# Minibinder variants against a gamma-butyrobetaine hydroxylase-like domain

The target is the gamma-butyrobetaine hydroxylase-like N-terminal domain-containing protein from Leptospirillum.

Target sequence: MTPMPSSVKPVEGRSVLIEWQDGHSSLYENVYLREHCQCAECVHEWTGEKLISRERIPADIRPVSVSAVGNYALSIRFSDGHGTGVYSYELLRKICPCPLCKA

Starting binder sequence: QHYTARDYIAEVIRLRVDMEELVRRYGLRPGSEAFRRVTRDIVSRIANDPEVIREAEQDGLSRAQARVLARIMLQSELEDYIRRYRRRQ

Structure prediction before any mutation:
Amino acid sequence: MTPMPSSVKPVEGRSVLIEWQDGHSSLYENVYLREHCQCAECVHEWTGEKLISRERIPADIRPVSVSAVGNYALSIRFSDGHGTGVYSYELLRKICPCPLCKA
Amino acid sequence: QHYTARDYIAEVIRLRVDMEELVRRYGLRPGSEAFRRVTRDIVSRIANDPEVIREAEQDGLSRAQARVLARIMLQSELEDYIRRYRRRQ
Repeated sequence: MTPMPSSVKPVEGRSVLIEWQDGHSSLYENVYLREHCQCAECVHEWTGEKLISRERIPADIRPVSVSAVGNYALSIRFSDGHGTGVYSYELLRKICPCPLCKA
Repeated sequence: QHYTARDYIAEVIRLRVDMEELVRRYGLRPGSEAFRRVTRDIVSRIANDPEVIREAEQDGLSRAQARVLARIMLQSELEDYIRRYRRRQ
């Protein structure tokens, strides 16, 4: 069972910090989150091709809103107008960039 | 404890998707084109299920977001299954 976040906070305008209820912390660069969006504009539904590339993401991208969906996901709207991103807590833990999660 | 769209999608995957048959029939590997094609048909059936649509609306998910959620969940479950299946071989 994937823990829920206890907080979600922006950090220095370039990252999002998620504190999890199990005590883990995850720091995601905004570009990293945007690049991992799984919506149909970012991943082709029929081929699975990644439609978003790092070059198309503004270096100063930031979330402009973050909201909880039920008890299992975040909906994130970004400053480039992209607002269809759904990030399940399971996905967020899977992509956590910290050394413990990557090890 | 409220029953959510995620809970219903998980139940549909557990009860309606024969993971062993899919892997055996199609030789699936995570990230392969076959994996994506096979899962897309299943995702479409899940995302168009009237109960999934109703539960997603109650959760505040759009139809498009519910479809993304179903895809993420199915692909994750199938990737885990493939990993376990190959260890048994």

Every structure and binding effect described here comes from computational prediction, not from a laboratory test.

## Step 1: R36I

Arg36, in binder helix 3, rests against the target's loop residues Thr47 and Gly48. With R36I in place, the binder is predicted to bind about as before. Isoleucine covers the same residues, suggesting that this contact needs no positive charge. The starting design remains the parent.

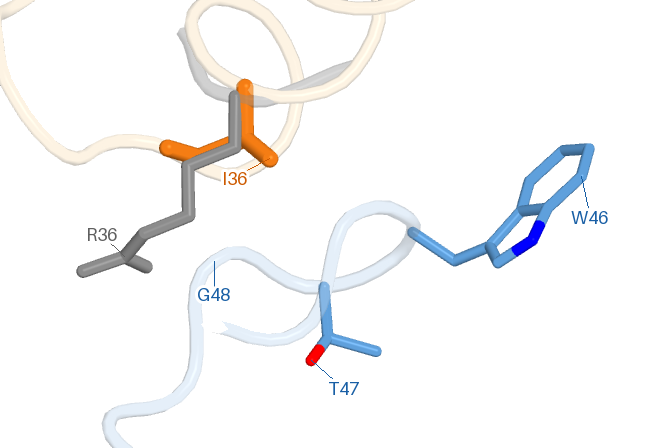
R36I beside target Trp46, Thr47 and Gly48, with the old side chain gray, the new one orange and target residues blue. Throughout, dashed lines are the polar contacts of just the one model drawn; the description keeps to bonds found in a majority of the models.

## Step 2: R37F

The binder's neighboring Arg37 only grazes target Trp46. For variant R37F, predicted affinity is similar to the parent's. Phenylalanine finds no lasting contact, so there is probably little lost or gained, and the swap is dropped.

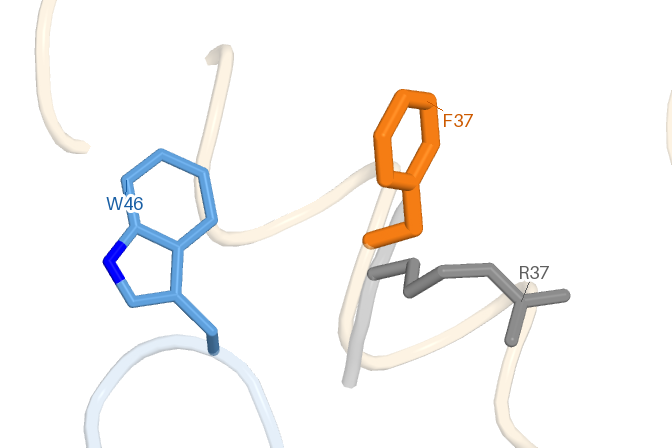
R37F with target Trp46.

## Step 3: R36Y

Tyrosine replaces binder Arg36, which lies against target Thr47 and Gly48. According to the prediction, the R36Y variant binds better than the parent. Tyr36 keeps those contacts and also reaches target Trp46. Isoleucine did not, so the likely advantage is the ring's reach and broad face. R36Y is carried forward.

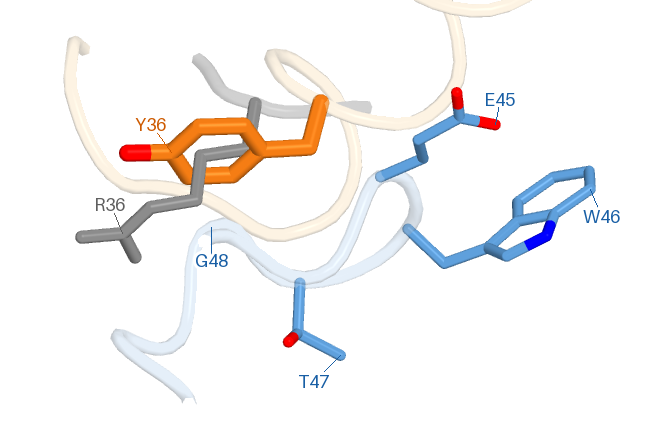
R36Y with target Glu45, Trp46, Thr47 and Gly48.

## Step 4: Q65I

Gln65, in binder helix 5, hydrogen-bonds to Ser75 and touches Val86, both on target strands. Once Q65I is introduced, the binder is expected to bind far more loosely. The complex cannot be modelled reliably, so the new contacts are unknown. Isoleucine cannot supply the hydrogen bond, and its branched shape may fit poorly. The parent keeps Gln65.

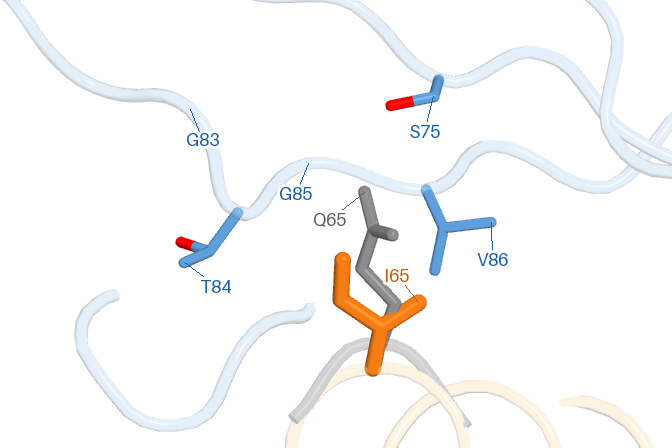
Q65I with target Ser75, Gly83, Thr84, Gly85 and Val86.

## Step 5: V68F

Val68, also in binder helix 5, sits against target Gln38, Cys39 and Val86. Variant V68F has much lower predicted affinity than the parent. No trustworthy binding arrangement emerges, plausibly because a phenyl ring is too large for a space that suits valine. Val68 stays.

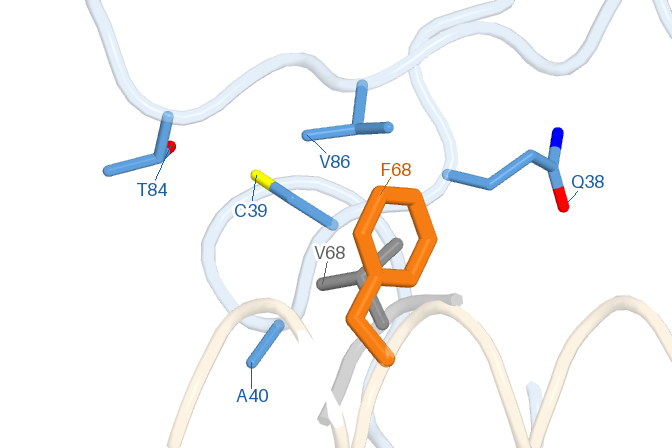
V68F with target Gln38, Cys39, Ala40, Thr84 and Val86.

## Step 6: D59Y

Asp59, in binder helix 4, leans on target Tyr72 and hydrogen-bonds to it. The prediction has D59Y binding worse than the parent. Tyr59 lies against target Val69 and Gly70 instead.

Elsewhere, binder Glu33, Tyr36 and Leu69 pick up target Thr47, Val43 and Val86, respectively. Binder Arg6 loses its hydrogen bond to target Thr2, and binder Val68 leaves target Val86. The added packing apparently fails to repay these losses and the lost hold on Tyr72. The swap is dropped.

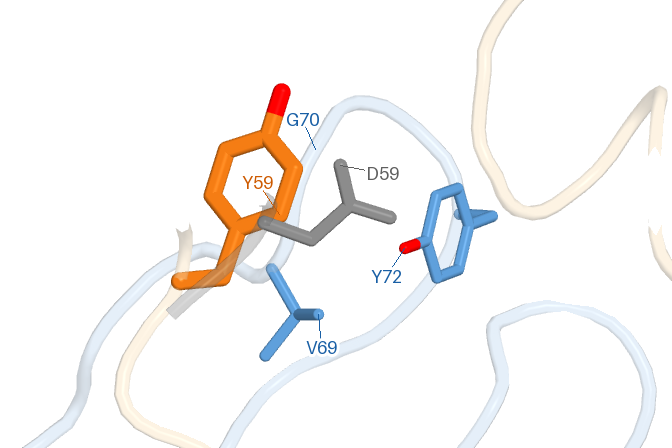
D59Y with target Val69, Gly70 and Tyr72.

## Step 7: R71E

Arg71, in binder helix 5, hydrogen-bonds to the backbone of target Gln38. With R71E, modelled binding is far looser, and the binder's placement becomes uncertain. Glutamate cannot donate a hydrogen bond to a backbone carbonyl, which may explain the drop, along with the reversed charge. The parent is unchanged.

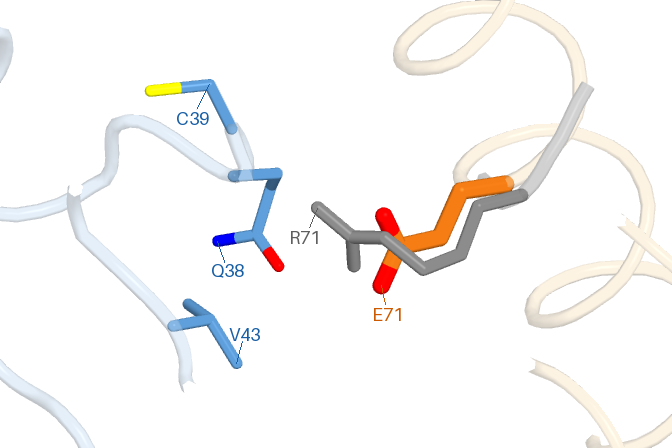
R71E with target Gln38, Cys39 and Val43.

## Step 8: Q65L

Leucine replaces binder Gln65, the partner of target Ser75 and Val86. For Q65L, computed affinity is lower than the parent's, and there is no dependable structure to inspect. The penalty is milder than with isoleucine, but both results point to a need for glutamine's polar tip. Gln65 stays.

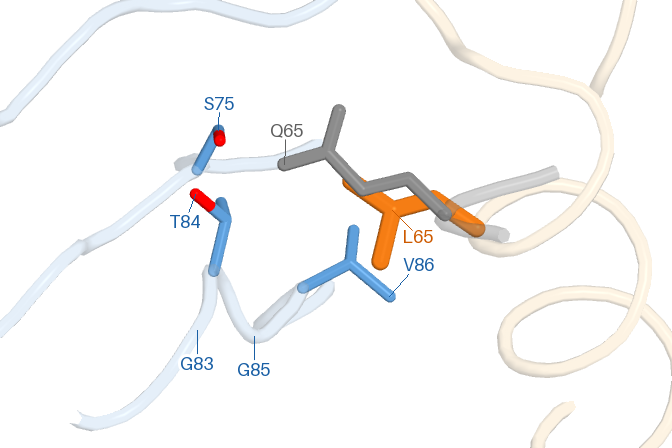
Q65L with target Ser75, Gly83, Thr84, Gly85 and Val86.

## Step 9: R6H

Arg6, in binder helix 1, touches target Tyr72, hydrogen-bonds to target Thr2 and forms a salt bridge with target Glu90. According to the prediction, R6H binds better than the parent. His6 stays against Tyr72 and hydrogen-bonds to Glu90, giving up Thr2 and the salt bridge. The contacts alone do not explain the gain, though a compact ring may be easier to hold in place than a flexible arginine. R6H joins the parent.

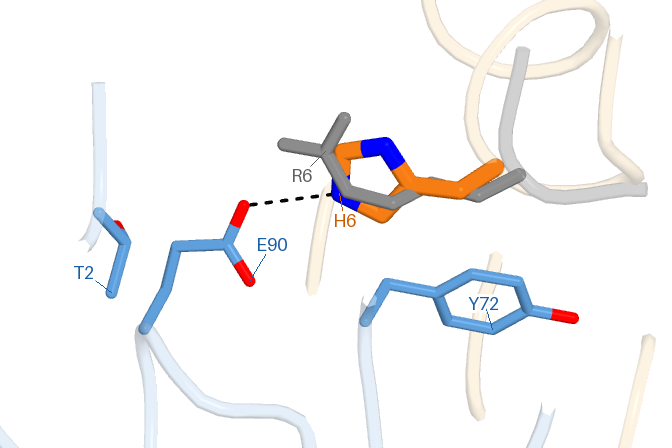
R6H with target Thr2, Tyr72 and Glu90.

## Step 10: R40K

Arg40, in binder helix 3, lies against target Trp46. Once R40K is made, the binder is expected to bind much as before. Lys40 touches target Glu45 as well as Trp46, and binder Gln65 regains its hydrogen bond to target Ser75. One long, positive side chain seems about as useful as the other, and the swap is not kept.

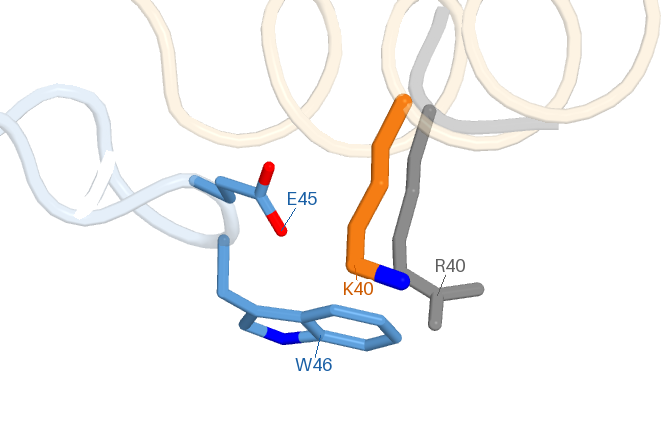
R40K with target Glu45 and Trp46.

## Step 11: R37K

Lysine replaces binder Arg37, which just brushes target Trp46. The R37K variant's predicted affinity is close to the parent's. Lys37 settles more fully against the tryptophan, but that contact appears to add little. Arg37 stays.

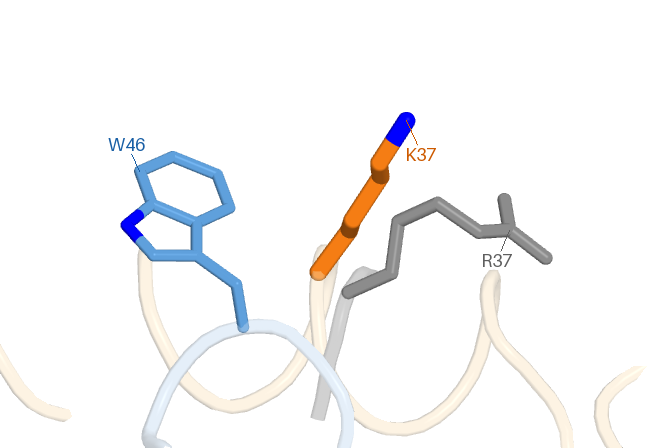
R37K with target Trp46.

## Step 12: R40Y

Tyrosine takes the place of binder Arg40 against target Trp46. In the prediction, R40Y binds better than the parent. Tyr40 contacts target Glu45 and Trp46, while binder Arg71 gains packing and a salt bridge with Glu45. Lysine reached the same target residues without benefit, so the gain probably comes from the aromatic ring, the new Arg71 pairing, or both. R40Y is carried forward.

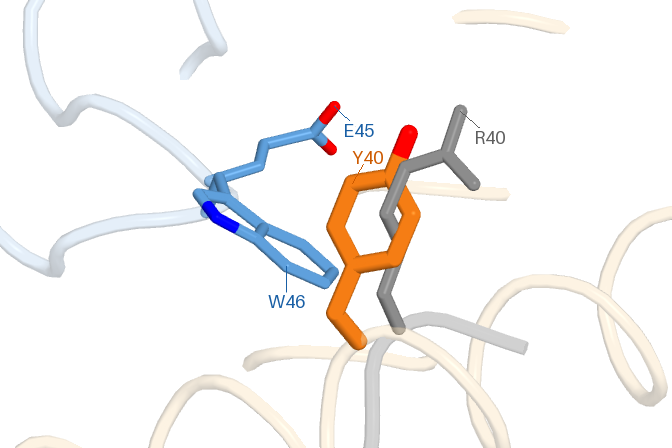
R40Y with target Glu45 and Trp46.

## Step 13: E55L

Glu55, in binder helix 4, has no persistent contact with the target. With E55L in place, the binder is predicted to bind more tightly. Leu55 has no such contact either, although binder Arg71 now rests on target Val43. The effect is presumably indirect, perhaps through a steadier helix or less negative charge, and the contacts do not settle it. E55L joins the parent.

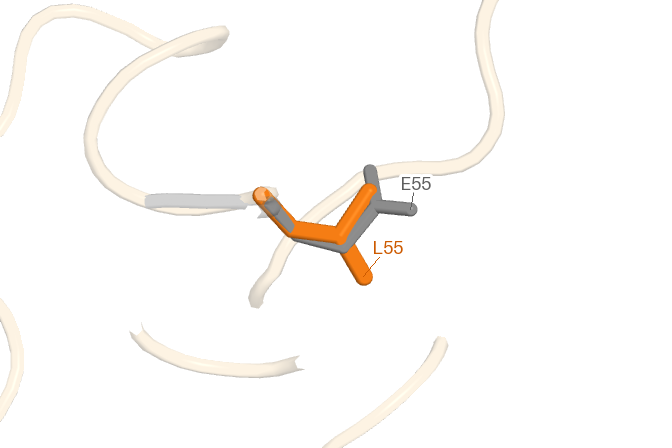
E55L, with no target residue near enough to be drawn.

## Step 14: R67D

Arg67, in binder helix 5, lies along target Glu45 and forms a salt bridge with it. For R67D, computed affinity falls below the parent's. Asp67 puts a negative charge near Glu45, and binder Arg71 loses touch with target Val43. Trading attraction for repulsion is the likely cost. The swap is dropped.

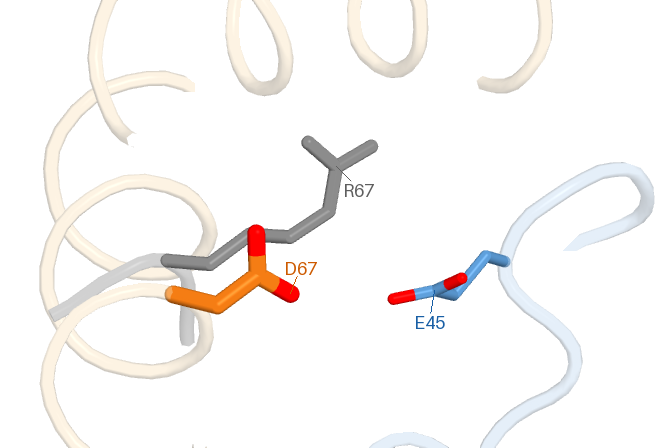
R67D with target Glu45.

## Step 15: R67E

Glutamate now replaces binder Arg67, the salt-bridge partner of target Glu45. According to the prediction, R67E binds worse than the parent. Like charges again sit close together, and binder Arg71 again leaves target Val43. Both acids behave alike, which implicates charge more than length. Arg67 stays.

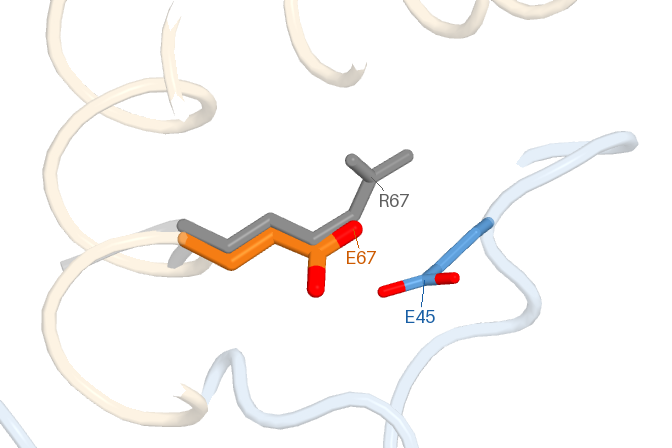
R67E with target Glu45.

## Step 16: R37N

In the current parent, binder Arg37 rests on target Trp46 and hydrogen-bonds to its backbone. After the R37N swap, the binder is expected to bind about as before. Asn37 preserves both interactions, which may be why little changes, although binder Ser76 loses a hydrogen bond to target Lys94. The parent is retained.

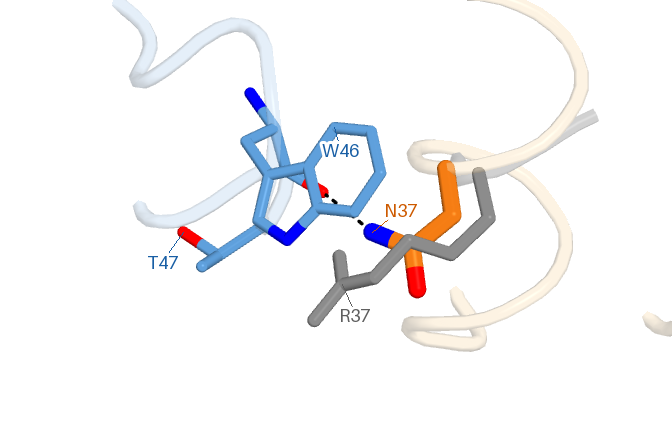
R37N with target Trp46 and Thr47.

## The best design

The top-ranked variant carries R6H, R36Y, R40Y and E55L. It is predicted to bind far better than the starting design, and its interface is modelled with confidence.

Final binder sequence: QHYTAHDYIAEVIRLRVDMEELVRRYGLRPGSEAFYRVTYDIVSRIANDPEVIRLAEQDGLSRAQARVLARIMLQSELEDYIRRYRRRQ

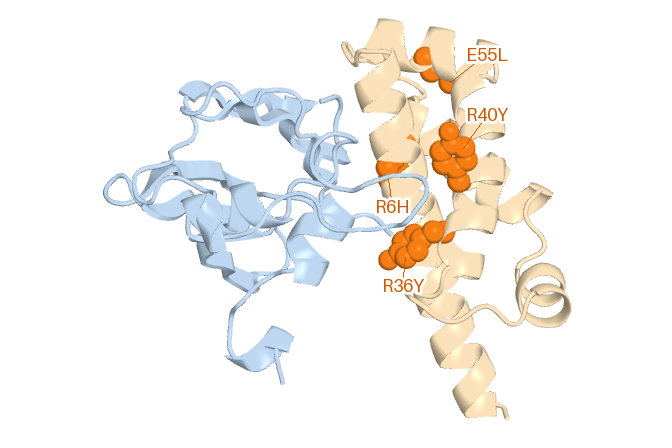
The whole final complex, with the target pale blue, the binder pale orange and side chains that differ from the start as orange spheres.

## What this target wants from a binder

Along binder helix 5, the predictions favor polar glutamine at 65 for target Ser75, compact valine at 68 against target Gln38 and Cys39, and arginines at 67 and 71 for target Glu45 and the Gln38 backbone. They disfavor aliphatic replacements at 65, a bulky ring at 68, and acids at 67 or 71.

Facing the target loop from Glu45 to Gly48, they favor tyrosines at binder positions 36 and 40. In the final model, Tyr36 covers target Thr47 and Gly48 and no longer shows its Trp46 contact, while Tyr40 covers Glu45 and Trp46. Binder position 37 tolerates phenylalanine, lysine or asparagine without benefit.

Target Tyr72 is surrounded by binder Thr4, His6, Asp59, Leu61 and Leu69. Here the predictions prefer histidine to arginine at 6, and a small, hydrogen-bonding aspartate to bulky tyrosine at 59. Outside the direct interface, they favor leucine over glutamate at binder position 55.